# Shaping a minibinder against a HesA/MoeB/ThiF family protein

This site, on a HesA/MoeB/ThiF family protein from Sulfolobaceae, mixes oily side chains with hydroxyls and charges. A binder must cover the nonpolar surface without stranding polar groups that would otherwise bond to water. Structures and outcomes here are all computed, not measured.

Target: MERYSRQLLVLGIETQRKLKDLKVTVVGCGALGSTLTELLARLGVGHIRVIDADIVELSNLHRTHLFTEKDIGKPKAIVCKERAKEINNEIEVDTITDIIDENNVESLIEGSDYVFDALDNLYFRLLLNDACVKHSIPLIYGGVMSEYSSVKLILPKKNACLSCFLNYEGDEENVCETIGTLDTVVTITASIQVQLMLNHIRGIEDNYLYYIDVKNMRFDKINIERNEKCQACSLHEFKFLHGKEQKPNCGIIRIDNKILKNEFSIEKRNNELIICYSNGKCFKKVSR

Starting binder: SRYEEAKRLYEYAKKKGLLPPYIKEQLEEIIEKIEKGEYSEEERENKISFMIAILHEVIFRHRR

Computed backbone of the complex, before any changes:
Amino acid sequence: MERYSRQLLVLGIETQRKLKDLKVTVVGCGALGSTLTELLARLGVGHIRVIDADIVELSNLHRTHLFTEKDIGKPKAIVCKERAKEINNEIEVDTITDIIDENNVESLIEGSDYVFDALDNLYFRLLLNDACVKHSIPLIYGGVMSEYSSVKLILPKKNACLSCFLNYEGDEENVCETIGTLDTVVTITASIQVQLMLNHIRGIEDNYLYYIDVKNMRFDKINIERNEKCQACSLHEFKFLHGKEQKPNCGIIRIDNKILKNEFSIEKRNNELIICYSNGKCFKKVSR
Amino acid sequence: SRYEEAKRLYEYAKKKGLLPPYIKEQLEEIIEKIEKGEYSEEERENKISFMIAILHEVIFRHRR
């Protein structure tokens, strides 16, 4: 326990032992996900699963703590694992080079004590929310926009889930936009996400949406009551998990691959990148 | 003022169809009570903070 000697003065040995036995799944390994992975590794979380199909690009580097210029072109999830093991060689890190969908999300989060939402698209957040609520797995929501931060601990069927207060309309105006992000806001958001997990391990059932206007140093705690008619946590319709909502047609997209590949590859075709992994799964994304 | 900002965000989100009914009902009740002067000063400021936070949340997540 020498690694954690100063941390033990704050958390105590019993909490540290709980962290050692903890399984956490981080969905997304970009700005929030790479920072979350770093913090969880330093904290001593015994098992971390990281899920991301994307590769490191130059445009990521201003807000991704675990990535450096030498990582450009490498899978984000793999780099996250490598850096987490360099930070703390006592933990286990597992990687899934894939995107979540209605067919895989339940199996990907199976056995998790906590799931971290580090996604950047509402459809996928609500899909993850459906899966976590269905299986009663705590979900720690984090969202950033410009200089604003939002964080909420979702305790399935005990407090408001994402579907209680967020609406999804699958029309063209709901589709992905490029928005500004800032690393200070990302770092604050990830730190609060991890702190909410720590608090919950220590017996605190936090029910607030934390909303932070970072530029103006305004920190608000917002009470959102569980919606008794919520499609996910009250009615258990699980619309996203059951494939009833239209998927976005932008960002990183799984493509059909009829040929198994034994190696990771990236091919640029016009304004698209084709990324294939050794397990035969391939993806495309818009190249700038 | 912050209330005028909250009202502008509300009208935008309403026009774009972004408000879940559960949230819309709460915002409408808050607006009605503020305009009738039914909140204490402290309670009024807390409700305006709620409005701004939830409206930003709804609007910002819609874009991503």
């Amino acid at each position: 326990m020498e690694r954690y000697s100063r941390q033990l003065l704050v958390l105590g040995i019993e909490t540290q032992r709980k962290l050692k036995d903890l399984k956490v799944t981080v969905v997304g390994c970009g700005a929030l996900g790479s920072t979350l992975t770093e913090l969880l590794a330093r904290l001593g979380v015994g098992h971390i699963r990281v899920i991301d199909a994307d590769i490191v690009e130059l445009s990521n580097l201003h807000r991704t703590h675990l990535f450096t210029e030498k990582d450009i072109g490498k899978p984000k999830a793999i780099v996250c694992k490598e850096r987490a093991k360099e930070i703390n060689n006592e933990i286990e890190v597992d990687t899934i080079t894939d995107i979540i969908d209605e067919n895989n999300v339940e199996s990907l989060i199976e056995g998790s004590d906590y799931v971290f939402d580090a996604l950047d698209n509402l459809y996928f957040r609500l899909l993850l929310n459906d899966a976590c609520v269905k299986h009663s797995i705590p979900l720690i929501y984090g969202g950033v926009m410009s200089e604003y931060s939002s964080v909420k601990l979702i305790l399935p069927k005990k407090n408001a889930c994402l579907s209680c207060f967020l609406n999804y309309e699958g029309d063209e105006e709901n589709v992905c936009e490029t928005i500004g992000t800032l690393d200070t806001v990302v770092t604050i958001t990830a730190s609060i996400q991890v702190q909410l997990m720590l608090n919950h391990i220590r017996g605190i059932e936090d029910n607030y949406l934390y909303y932070i206007d970072v530029k103006n140093m305004r920190f608000d705690k917002i009470n959102i009551e569980r919606n008794e008619k919520c499609q996910a946590c009250s009615l258990h319709e699980f619309k996203f998990l059951h494939g009833k909502e239209q998927k976005p047609n932008c960002g990183i997209i799984r493509i059909d691959n009829k040929i198994l590949k034994n190696e990771f590859s990236i091919e640029k075709r016009n304004n698209e990148l084709i990324i294939c992994y050794s397990n035969g799964k391939c993806f495309k994304k818009v190249s700038r | 003022s912050r209330y005028e900002e909250a009202k502008r965000l509300y009208e935008y989100a309403k026009k774009k169809g972004l408000l879940p009914p559960y949230i819309k009902e709460q915002l409408e009740e808050i607006i009605e009570k503020i305009e009738k002067g039914e909140y204490s000063e402290e309670e009024r400021e807390n409700k305006i903070s709620f409005m701004i936070a939830i409206l930003h949340e709804v609007i910002f997540r819609h874009r991503r």

The binder has 64 residues, and its third helix supplies most contacts. Every residue numbered above 100 belongs to the target. Each candidate is built from, and compared with, the reference, the best design so far.

## Threonine in place of Tyr22, valine in place of Ala53

This pair seems to do little to predicted binding, so the reference stays. Tyr22 lies along the target's Glu225 to Asn227, whereas threonine hydrogen-bonds to Asn167. Valine keeps alanine's contact with Tyr211 but trades Ile222 for Leu209. The binder shifts, perhaps into a comparable fit.

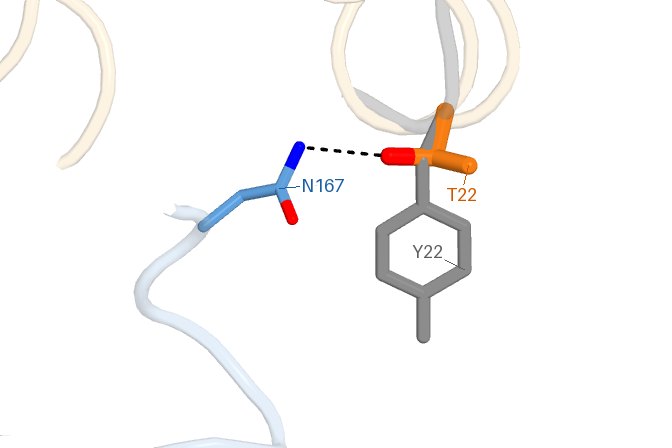
Threonine in place of Tyr22 beside Asn167, with the old binder laid onto the new pose (old side chain gray, new orange, target residues blue). Throughout, dashed lines are the polar contacts of just the one model drawn; a bond that most other predictions lack is treated as absent in the text.

## Tyrosine in place of Phe60, glutamine in place of Arg64

This variant is predicted to bind better and becomes the reference. Either ring at 60 rests against Met145 and Tyr148. At the binder's tip, glutamine gives up arginine's salt bridge to Asp120 but hydrogen-bonds to Arg125 and the Val144 backbone. A neutral amide may suit these mixed charges, though neither substitution is tested alone.

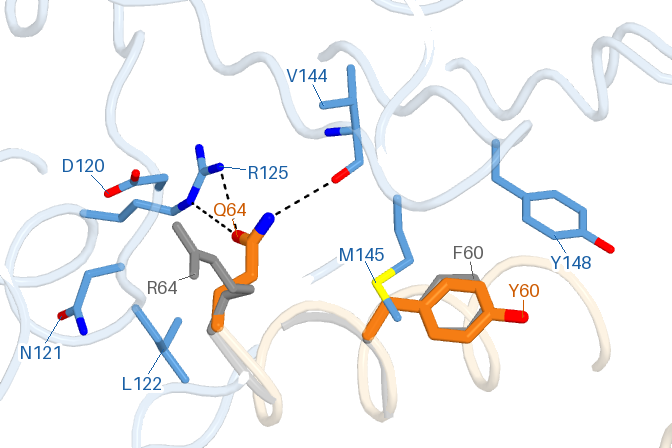
Tyrosine in place of Phe60 and glutamine in place of Arg64, with Asp120, Arg125, Val144, Met145 and Tyr148.

## Glutamine in place of Glu57

Predicted binding is severely impaired, and the substitution is dropped. From the third helix, Glu57 hydrogen-bonds to Tyr141 and Ser150 on the target's strands. Glutamine makes neither bond, touching Leu166 as the binder moves. The sizes are similar, so these hydroxyls probably need the carboxylate, a stronger acceptor.

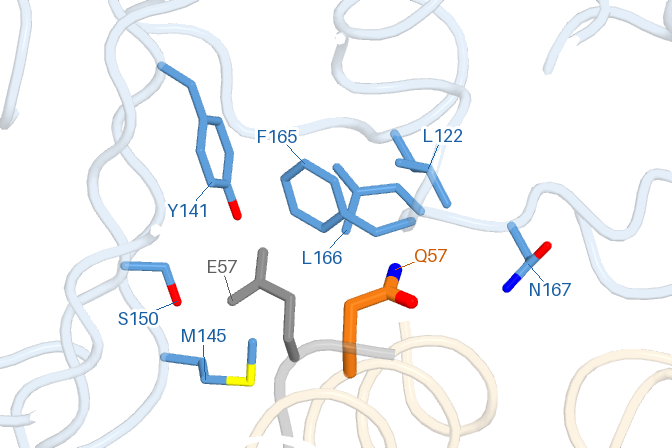
Glutamine in place of Glu57, with Tyr141, Ser150 and Leu166.

## Aspartate in place of Arg61

In the model, this substitution is highly detrimental, and Arg61 stays. Despite the like charge of nearby Arg125, arginine reaches Leu122, Gly143 and Leu166. Aspartate retains only Leu122, bonding to its backbone, and the pose changes. Reach appears to matter more than relieving the repulsion.

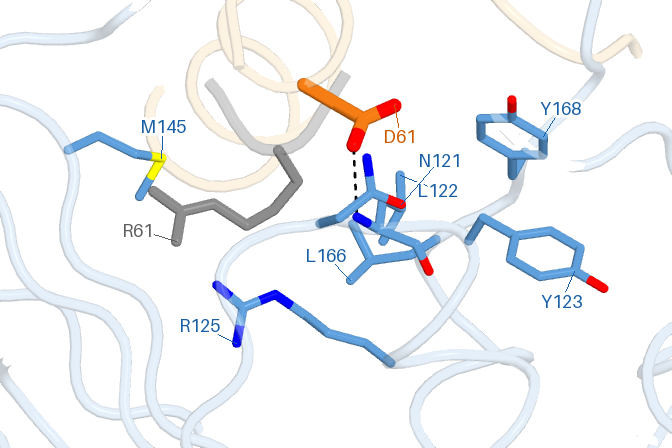
Aspartate in place of Arg61, with Leu122, Arg125 and Leu166.

## Tryptophan in place of Ile23, asparagine in place of Gln64

Together these seem strongly unfavorable to predicted binding and are discarded. On the second helix, tryptophan keeps isoleucine's contact with Phe165 and adds Ile224. Asparagine still bonds to Val144 but leaves Asp120 for Asn121 and Ile179. Meanwhile Pro20 loses Leu166 and Tyr22 loses Glu225. The bulky ring may displace its neighbors, but either substitution could be responsible.

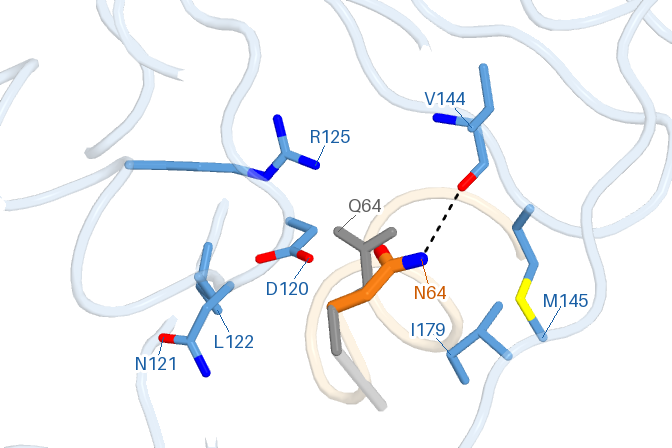
Asparagine in place of Gln64, with Asp120, Asn121, Arg125, Val144 and Ile179.

## Alanine in place of Pro20, tyrosine in place of Phe50

This candidate is expected to fall short of the reference and is set aside. Pro20, in the loop before the second helix, touches Phe165, Leu166 and Asn167, while alanine reaches only Asn167. Both rings at 50 meet Ile222. Lost nonpolar cover at 20 is a plausible cause, although the added hydroxyl could contribute.

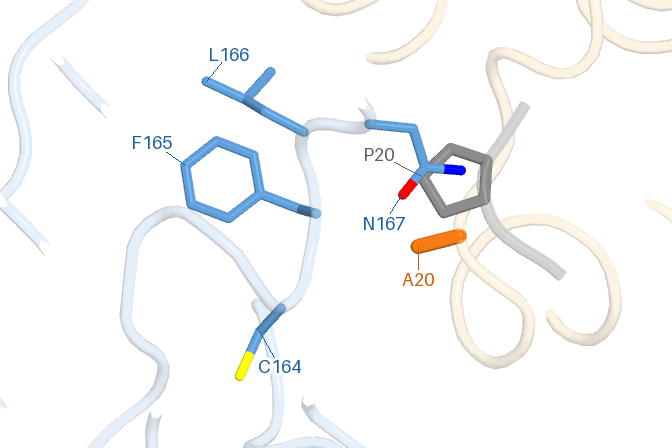
Alanine in place of Pro20, with Phe165, Leu166 and Asn167.

## Leucine in place of Pro20

This change seems to help predicted binding and gives a new reference. Leucine touches the same residues as proline, and its larger side chain may cover Phe165 and Leu166 more fully. Elsewhere, Arg61 gains a hydrogen bond to Tyr141.

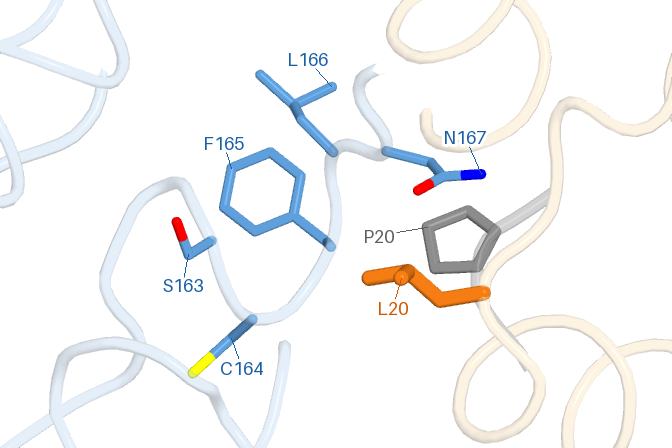
Leucine in place of Pro20, with Phe165, Leu166 and Asn167.

## Tryptophan in place of Glu57

The variant is predicted to be far less able to bind, so glutamate remains. The bonds to Tyr141 and Ser150 vanish, and the ring lies against Leu122 and Met145. The binder shifts, taking Leu20 off Phe165 and Leu166. Nonpolar bulk apparently cannot replace the carboxylate's bonds.

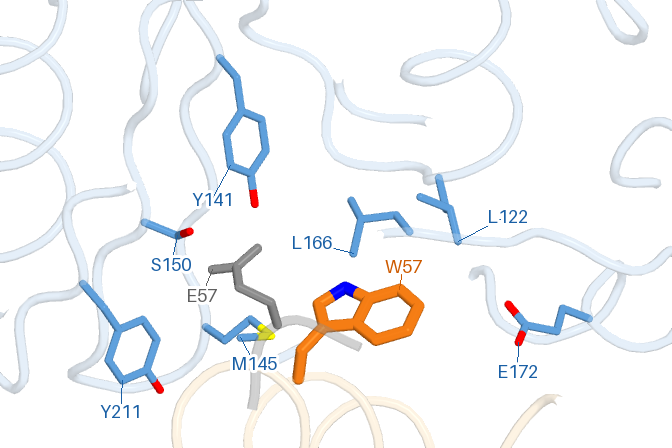
Tryptophan in place of Glu57, with Leu122, Tyr141, Met145 and Ser150.

## Phenylalanine in place of Tyr22

Predicted binding is roughly preserved, and the reference stands. Tyrosine hydrogen-bonds to the backbone of Glu225 and Arg226, while phenylalanine simply lies against them and Asn227. Those bonds may be worth little, or ring contact may compensate.

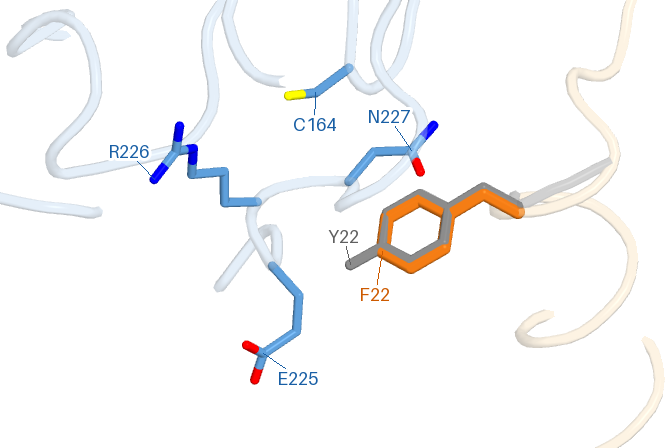
Phenylalanine in place of Tyr22, with Glu225, Arg226 and Asn227.

## Glutamine in place of Arg2

The substitution is about neutral in the model and is not kept. Arg2, on the first helix, sits near the similarly charged Arg218, which glutamine only grazes. The repulsion is probably weak, perhaps screened by water.

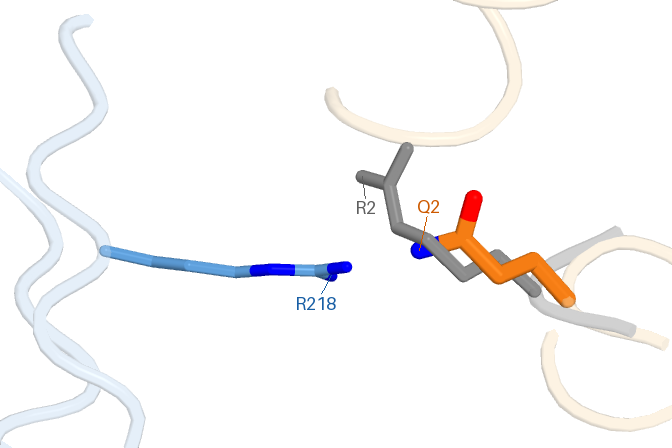
Glutamine in place of Arg2, with Arg218.

## Lysine in place of Arg63, glycine in place of Gln64

These seem largely inconsequential for predicted binding and are not adopted. Lysine loses arginine's salt bridge and backbone bond with Glu177, touching Met145 instead. Glycine gives up Asp120 and Val144 but bonds to Arg125 through its backbone. New contacts elsewhere, including Glu57 against Phe165, may offset the losses.

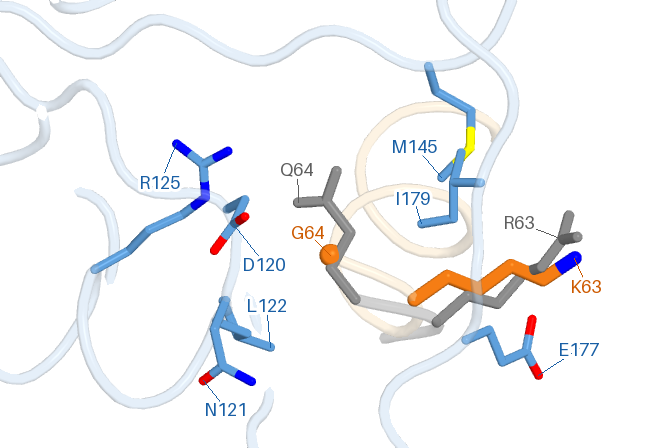
Lysine in place of Arg63 and glycine in place of Gln64, with Asp120, Arg125, Met145 and Glu177.

## Methionine in place of Tyr22

This candidate is expected to roughly equal the reference, which is retained. Methionine keeps the Asn227 contact without tyrosine's hydrogen bonds, suggesting that neither those bonds nor a ring is essential here.

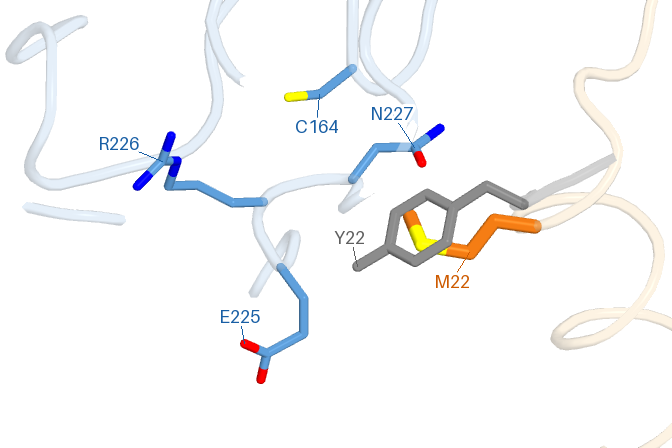
Methionine in place of Tyr22, with Glu225, Arg226 and Asn227.

## Threonine in place of Ile54, arginine in place of Glu57

The pair seems to hurt predicted binding badly and is discarded. Ile54, on the third helix, touches Phe165, but threonine finds no lasting partner. Arginine abandons Tyr141 and Ser150 for Leu166, and the binder shifts. Losing the carboxylate could suffice, given the other substitutions at 57, so threonine's share is unknown.

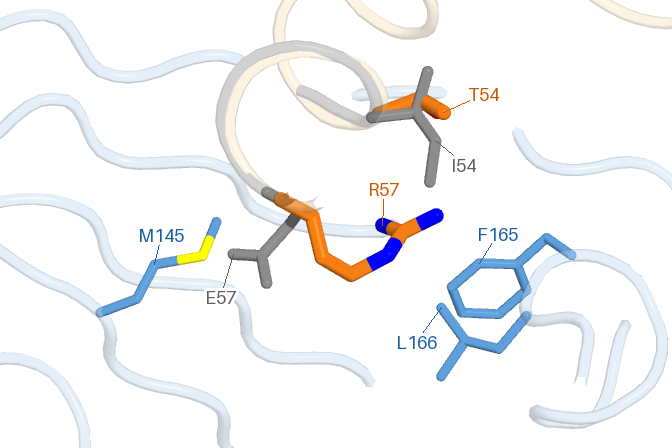
Threonine in place of Ile54 and arginine in place of Glu57, with Met145, Phe165 and Leu166, the old binder laid onto the new pose.

## Tryptophan in place of Tyr22, phenylalanine in place of Tyr60

This variant is predicted to bind better and becomes the reference. Tryptophan leaves Glu225 and Arg226, keeps Asn227, reaches Lys229 and Cys230, and hydrogen-bonds to the Cys164 backbone. The restored Phe60 still meets Met145 and Tyr148. Tryptophan's broad ring and NH donor offer the likelier explanation, though its effect is not isolated.

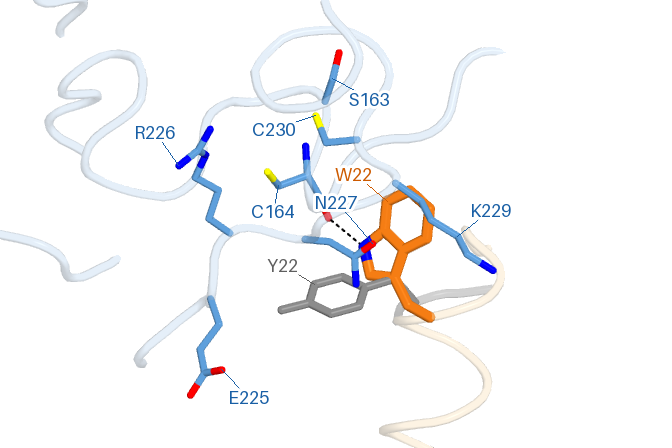
Tryptophan in place of Tyr22, with Cys164, Asn227, Lys229 and Cys230.

## What the target wants

The best design is this last reference, which carries Leu20, Trp22 and Gln64. It has a confidently modelled interface and is predicted to bind far better than the start.

Final binder: SRYEEAKRLYEYAKKKGLLLPWIKEQLEEIIEKIEKGEYSEEERENKISFMIAILHEVIFRHRQ

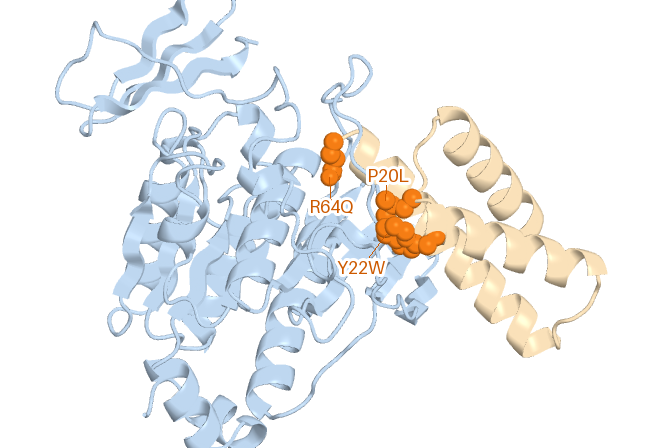
The final complex, with the target pale blue, the binder pale orange and side chains that differ from the start as orange spheres.

The predictions favor a third helix anchored by the Glu57 carboxylate, bonded to Tyr141 and Ser150, and by the long side chain of Arg61. They support leucine at 20 over Phe165 and Leu166, with Ile23 and Ile54 also covering Phe165, and an aromatic ring at 60 against Met145 and Tyr148. Position 22 tolerates several side chains, while tryptophan there and glutamine at 64 each belong to an improved pair.

The predictions argue against replacing Glu57, even with glutamine, and against aspartate at 61. Alanine at 20 and tryptophan at 23 are suspect, though each is tried only alongside another substitution. Removing the like charge at Arg2 offers no clear predicted gain.